# Which side chains suit the W61/W69 surface of a bacterial HPPK?

The surface covered here is a mixed one. Helices supply glutamines, an arginine and a tryptophan, and nearby loops add more aromatic rings and a stretch of backbone with proline, leucine and isoleucine. A binder therefore meets greasy, polar and positively charged patches close together. The target is 2-amino-4-hydroxy-6-hydroxymethyldihydropteridine diphosphokinase (HPPK) from Balneatrix alpica, an enzyme of folate synthesis. The binder is a 69-residue minibinder.

Every structure and every binding effect below is a plausible guess from a structure prediction model; none was measured.

Target sequence: MVKVWLGLGSNQQADYHIAAGLQALQQVFGHLRVSPIYRCAAVGFSGPAFYNLVVELHTDWSLDTLAQWLRQLEYRYGRPAQAQKYSGRTLDIDILSYADYCGSYPLAGRQRVQLPREDLLQPFVLAPLAALAPEACAPGQAQSCQQLWQLHFPAGLAGLNYEEVRLDWQAPLAIPQAS

Starting binder: MNDELIARVQRLIDELDRRIKKNPTSELNRVDDFASAVLYMAKASDPGDEKSTRKLKEAIARLEKILAQ

Computed backbone of the complex, before any changes:
Amino acid sequence: MVKVWLGLGSNQQADYHIAAGLQALQQVFGHLRVSPIYRCAAVGFSGPAFYNLVVELHTDWSLDTLAQWLRQLEYRYGRPAQAQKYSGRTLDIDILSYADYCGSYPLAGRQRVQLPREDLLQPFVLAPLAALAPEACAPGQAQSCQQLWQLHFPAGLAGLNYEEVRLDWQAPLAIPQAS
Amino acid sequence: MNDELIARVQRLIDELDRRIKKNPTSELNRVDDFASAVLYMAKASDPGDEKSTRKLKEAIARLEKILAQ
């Protein structure tokens, strides 16, 4: 089995879509390590806040099989029959790292993936990752996630205006209604 | 490709689709996500690889048990 880090995000009905994504991952892969869920605290803004988190799991699946299934999962939760009218992100799932892979790797359909993901050091990835795996070094990184977090974002969560979202994602879900 | 196991998984997916059409729930959507994963495993399986075939059969049996409830 290999270790995988996934980045999850949502800005539409995020409580439902994050919980649905986590439950689907748990059903398929079993035990998950789940980071804190962060959102940017809003001050006089318009539009829904983005939620972001990191998940660690272990799998025997190939990179290609994992990527294809995750895309199908995004599609299930990303676009209802009226999706063309709305442009928000219901559920994003990105592969941040896969085993010790470091470089560009082919996927089915002539796609390629860069691993670790190019946005690994962005605050919406690094904040939850450093909380989940502070002592780990991503492939190609000489410093731990906590060291990188402190170096790049010395003002921490408050400096980014991030706050933790509390979500009981293992509770039974109700499909959201247009209310 | 393991055509017999693929066909078996597809029949389970067809039954699940009928249940979802009749009564869509988050629990059935979660089972459907698992069923799609098993189908990807089946299509990627090598019939000559005993280990992967055994894992696939175990996953199918788990899906059948869920749908028997």

## The middle of binder helix 2: R30 to Y40

The first variant was R30S/D32P/A37P, all in the binder's helix 2. Upon these mutations, the complex with the target was predicted to form less readily than with the baseline, here the starting design. Neither binder had a pose reliable enough to read contacts from. Proline disrupts helices, so two of them in mid-helix may have hurt, but the three changes can't be separated. The baseline stayed as it was.

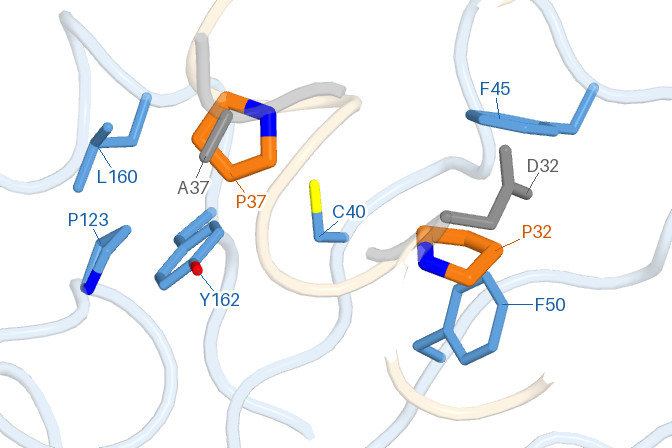
Close-up of D32P and A37P (new side chains orange, old ones gray, target blue), with the old binder laid onto the new pose and target residues C40, F45, F50, P123, L160 and Y162 drawn. Throughout, dashed lines are the polar contacts of just the one model drawn; some don't hold up in repeat predictions, and the text doesn't count them.

Next came Y40F, also in helix 2. With it introduced, what we saw was tighter predicted binding. The baseline's Y40 had no dependable contacts to compare, but F40 was modelled against the target's Q68, W69 and Q72. Losing the hydroxyl leaves a purely nonpolar ring, which probably suits the W69 side of this patch. F40 was carried forward.

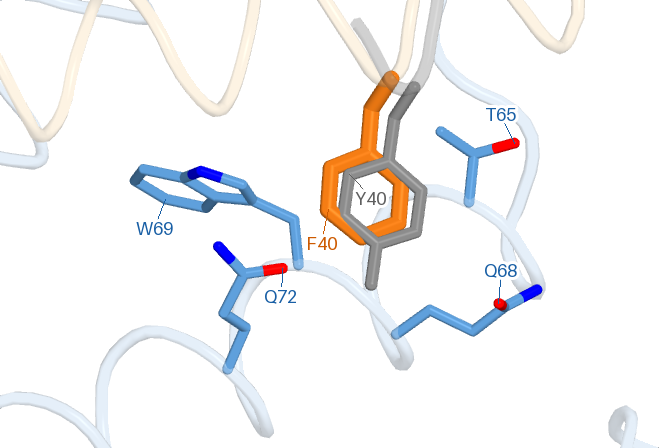
Close-up of Y40F with target residues T65, Q68, W69 and Q72.

A37I put a larger side chain one helical turn before F40. Binding strength for this variant seemed far lower than for the baseline, as predicted. A37 had nestled against the target's V28, W61 and W69, whereas the I37 model gave no trustworthy placement at all. The likely reason is bulk: isoleucine may be too big for the space alanine filled. A37 was kept.

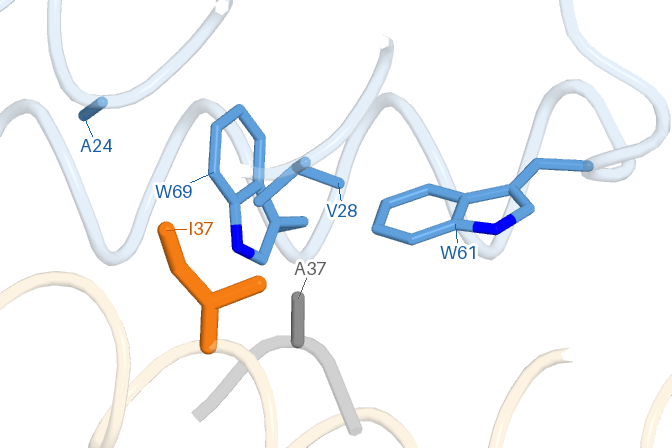
Close-up of A37I with target residues A24, V28, W61 and W69.

A37G went the other way in size. Carrying it, the binder was predicted to form a stronger interaction with the target than the baseline did. G37 made only light contact with V28, W61 and W69, but elsewhere F40 now reached W61 and R30 reached L173, while S26 lost its contact with L173. Less bulk at 37 may have let its neighbours settle better. G37 joined the baseline.

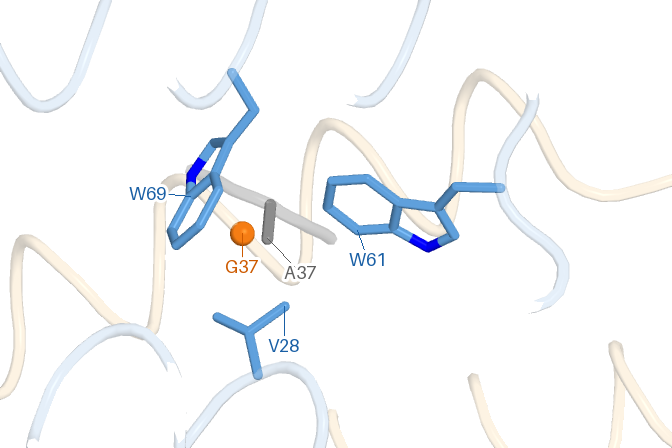
Close-up of A37G with target residues V28, W61 and W69.

## The P24 loop, D33 and M41

P24F/D33W changed the loop before helix 2 and a position within that helix. Under this variant, interaction with the target was predicted to be disfavoured. P24 had lightly touched I175, and F24 found no lasting contact. D33 had sat against A24, L73 and Y77, with a salt bridge to R76 and an H-bond to Y77; W33 covered A24, Q27, W69, L73, R76 and Y77 instead. The whole pose shifted. R30 gained Q27 but lost L173 and its H-bond to Y77, and D32 lost R76. The wider contact at 33 doesn't explain the loss, and the pair can't be split. Both mutations were dropped.

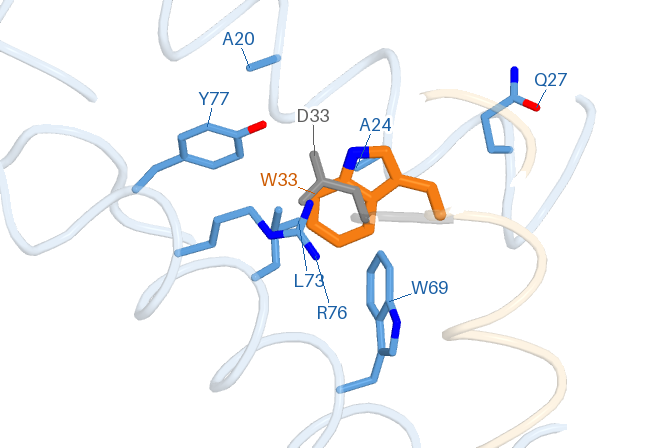
Close-up of D33W with target residues A20, A24, Q27, W69, L73, R76 and Y77.

M41Y altered a helix 2 residue lying against the target's W61. Upon this mutation, the complex was predicted to form much less readily. Y41 still lay against W61, and the only recorded loss was D32's contact with R76. That seems too little to account for so large a drop, so the contacts leave this one mostly unexplained. M41 stayed.

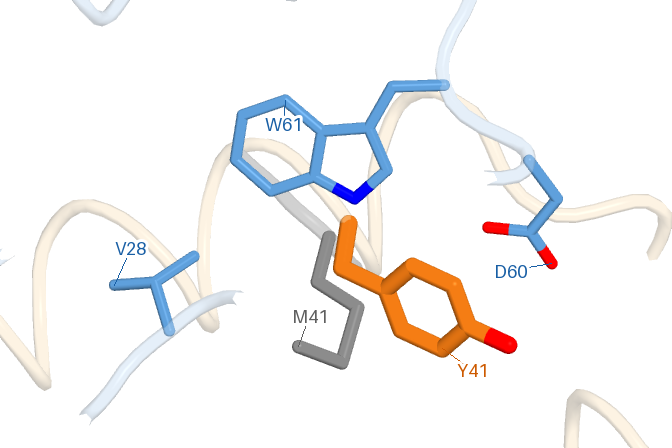
Close-up of M41Y with target residues V28, D60 and W61.

## Helix 1 and the turn after it

D17E/N23Q lengthened one side chain in helix 1 and one in the following loop. With both introduced, what we saw was tighter predicted binding. None of the four side chains, old or new, held a lasting contact with the target, so the interface doesn't explain the gain, nor does it say which mutation mattered. E17 and Q23 were both carried forward.

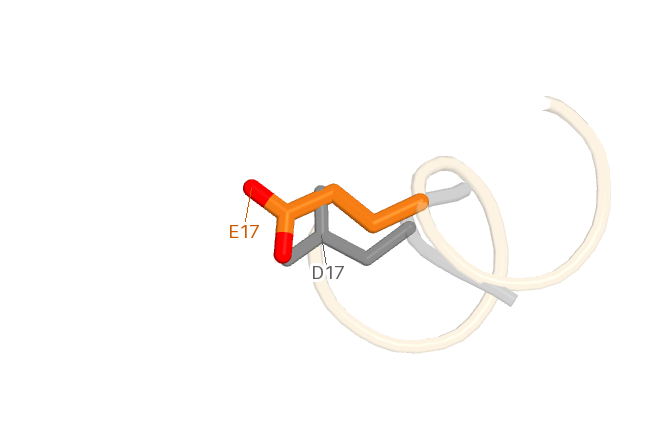
Close-up of D17E, with no target residue near enough to be drawn.

P24G/D33W paired a glycine in the loop with tryptophan in helix 2. Binding strength for this variant seemed far lower than for the baseline, again as a prediction. The baseline still had P24 lightly touching I175, and D33 against A24, L73 and Y77, bridged to R76 and H-bonded to Y77. The variant's pose was too uncertain to show what replaced them. Glycine is more flexible than proline and may have loosened the loop, though D33W changed at the same time. Neither was kept.

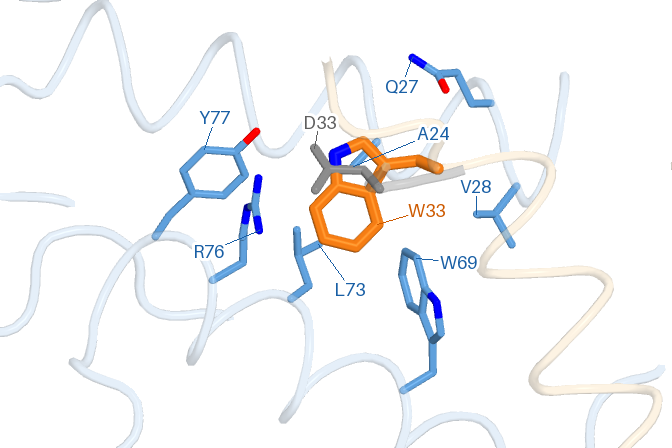
Close-up of D33W with target residues A24, Q27, V28, W69, L73, R76 and Y77.

K22E reversed a charge near the end of helix 1. Carrying it, the binder was predicted to form a weaker interaction with the target than the baseline did. Neither K22 nor E22 held a lasting contact with the target, so the modelled interface offers no reason. K22 was retained.

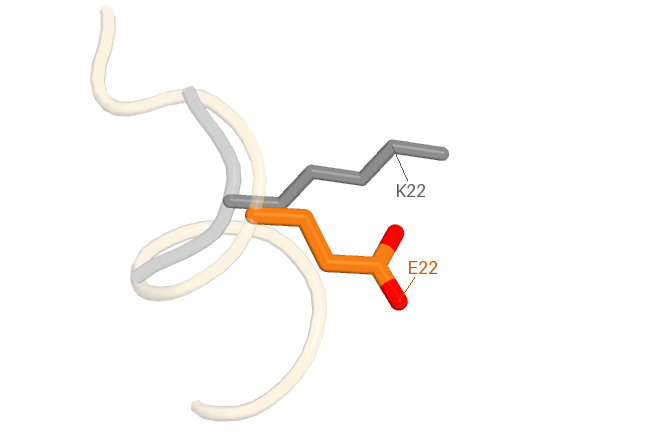
Close-up of K22E, with no target residue near enough to be drawn.

## Both ends of helix 2, and R76

S36E/M41A/A44R changed three helix 2 positions at once. Under this variant, interaction with the target was predicted to be strongly disfavoured. In the baseline, S36 H-bonded to W69, M41 brushed W61 and A44 rested against T65. No reliable pose remained afterwards. Large charged side chains replacing small ones at 36 and 44 may have been hard to fit, but M41A could have contributed too. All three were rejected.

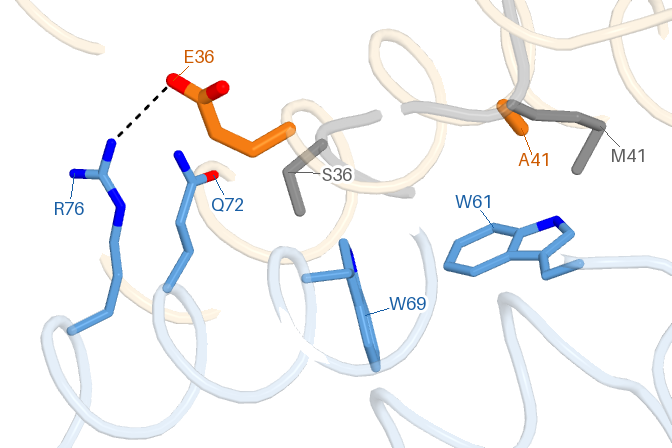
Close-up of S36E and M41A with target residues W61, W69, Q72 and R76.

K21E/N29V/D32F combined a helix 1 change with two in helix 2. Upon these mutations, the complex was predicted to form more readily. Position 21 held no lasting contact before or after. N29 had lightly touched Y16, R76, Y77 and I175; V29 lightly touched Y77, L173 and I175. D32 gave up a salt bridge with R76, yet F32 still lay against that arginine. P24 gained I175, S26 gained P172 and R30 gained an H-bond to Q23, while R30 lost L173 and both R30 and D33 lost H-bonds to Y77. An aromatic ring can pack well against arginine, which may have offset the lost charge pair, but no single mutation earns the credit. All three were carried forward.

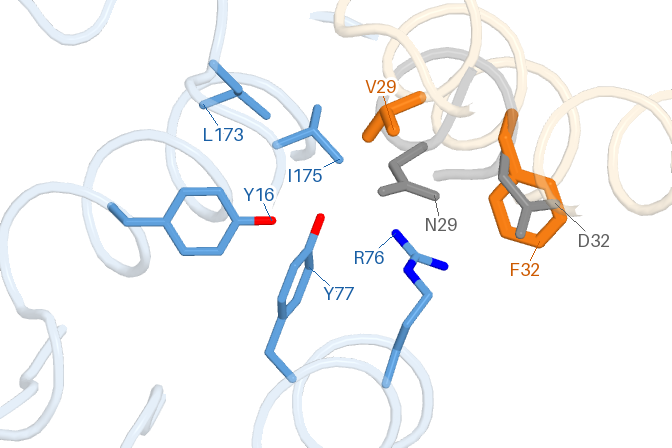
Close-up of N29V and D32F with target residues Y16, R76, Y77, L173 and I175.

D33W was then tried alone, with P24 intact. With it introduced, what we saw was tighter predicted binding. D33 had contacted A24 and Q27 and formed a salt bridge with R76. W33 gave up that bridge but spread over A24, Q27, W69, L73, R76 and Y77, while F34 lost its contact with Q27. The broad aromatic surface probably outweighed the charge in this context. The two earlier variants with W33 also changed P24 and started from other baselines, so they don't contradict this. W33 was kept.

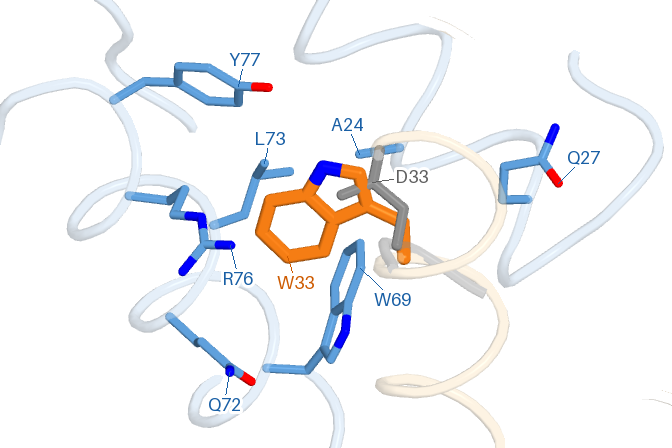
Close-up of D33W with target residues A24, Q27, W69, Q72, L73, R76 and Y77.

S26W/V29Y/S36F placed three aromatic residues along helix 2. Binding strength for this variant seemed, by prediction, far lower than for the baseline. S26 had sat against P172 and L173, its side chain H-bonding to the backbone of L173; V29 had lightly touched Y77, L173 and I175; S36 had H-bonded to W69. The new pose was too unsure to read. Big rings in place of small serines probably crowded the interface, though the three can't be ranked. None was kept.

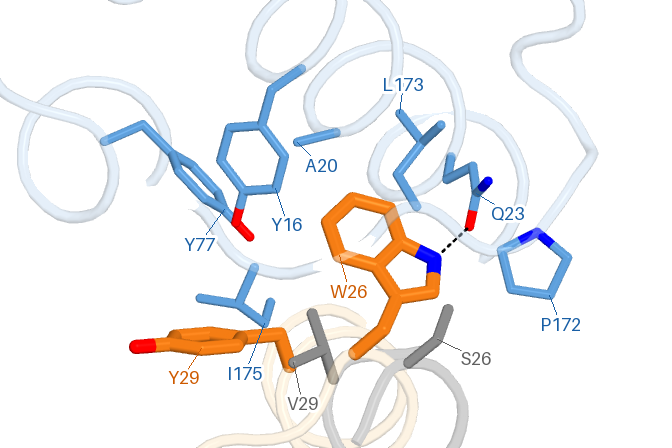
Close-up of S26W and V29Y with target residues Y16, A20, Q23, Y77, P172, L173 and I175.

## R30 and F40 revisited

R30I removed a charge from helix 2. Carrying it, the binder was predicted to form a weaker interaction with the target than the baseline did. R30 had H-bonded to Q23 and to the backbone of Q170 while lying against Q27; I30 kept only Q27. Isoleucine's side chain cannot hydrogen bond, which probably explains the loss. R30 stayed.

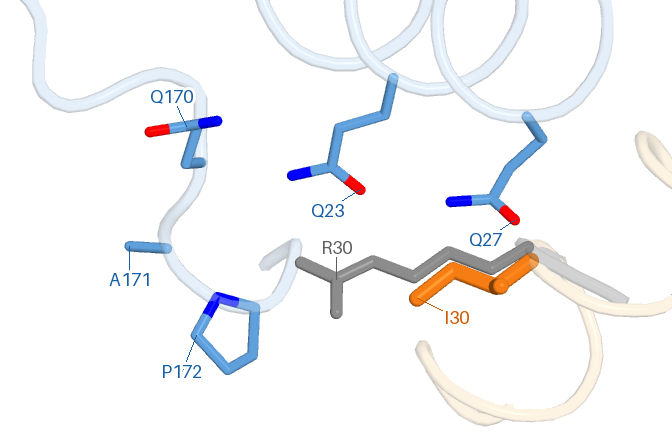
Close-up of R30I with target residues Q23, Q27, Q170, A171 and P172.

F34Y/F40A changed two helix 2 phenylalanines. Under this variant, interaction with the target was predicted to be disfavoured. Position 34 touched Q27 lightly either way. F40 had covered W61, T65, Q68 and W69, whereas A40 reached only W61, and W33 lost Q27. The missing ring at 40 is the likelier cause, but F34Y can't be ruled out. Both were dropped.

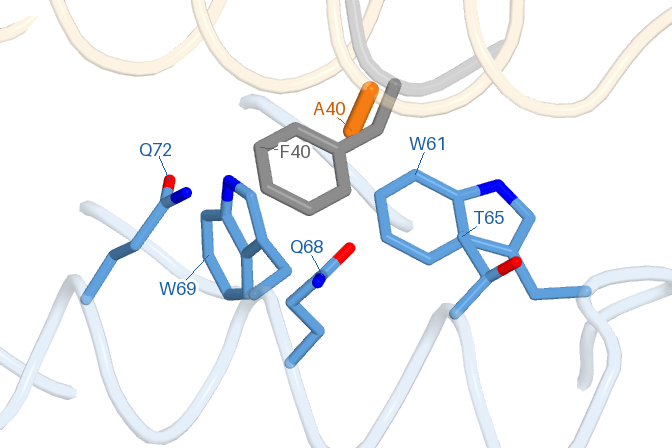
Close-up of F40A with target residues W61, T65, Q68, W69 and Q72.

The best design overall was therefore the D33W variant, with Y40F, A37G, D17E, N23Q, K21E, N29V and D32F already in place. It was predicted to bind far better than the starting design, through a confidently modelled interface.

Final binder: MNDELIARVQRLIDELERRIEKQPTSELVRVFWFASGVLFMAKASDPGDEKSTRKLKEAIARLEKILAQ

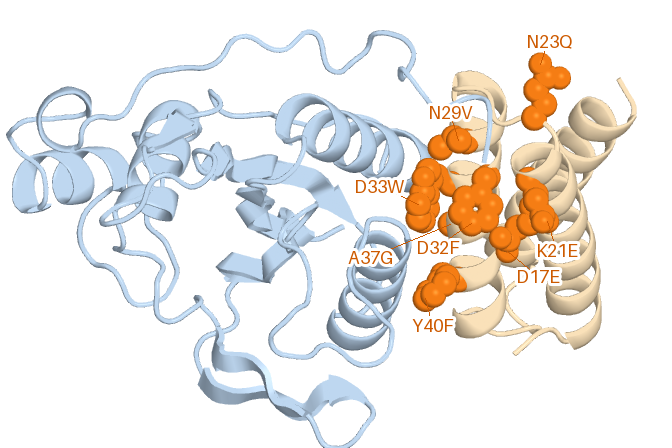
The whole final complex, target pale blue and binder pale orange, with side chains that differ from the start as orange spheres.

## What this target wants from a binder

The predictions favor helix 2 as the main contact surface. Position 40 wants a nonpolar aromatic ring against W61, T65, Q68 and W69: phenylalanine beat tyrosine on its own, and alanine lost in a pair. Position 33 favors tryptophan when P24 is left alone, and F32 goes well with it over R76, though F32 was only tested alongside other changes.

Position 37 should stay small, with glycine ahead of alanine and isoleucine far behind. Position 30 wants arginine, for its H-bonds to Q23 and the Q170 backbone. Serines at 26 and 36 look worth keeping for their H-bonds to the L173 backbone and W69; larger replacements failed, but always in groups. M41 is best left against W61, since tyrosine there was costly.

Things to avoid are bulk at 37, probably prolines within helix 2, and probably changes to P24, whose replacements were only tried together with D33W. Helix 1 is harder to read. E17 forms a salt bridge with R76 in the final model, but showed no such contact when it was introduced, and K22E hurt without touching the target.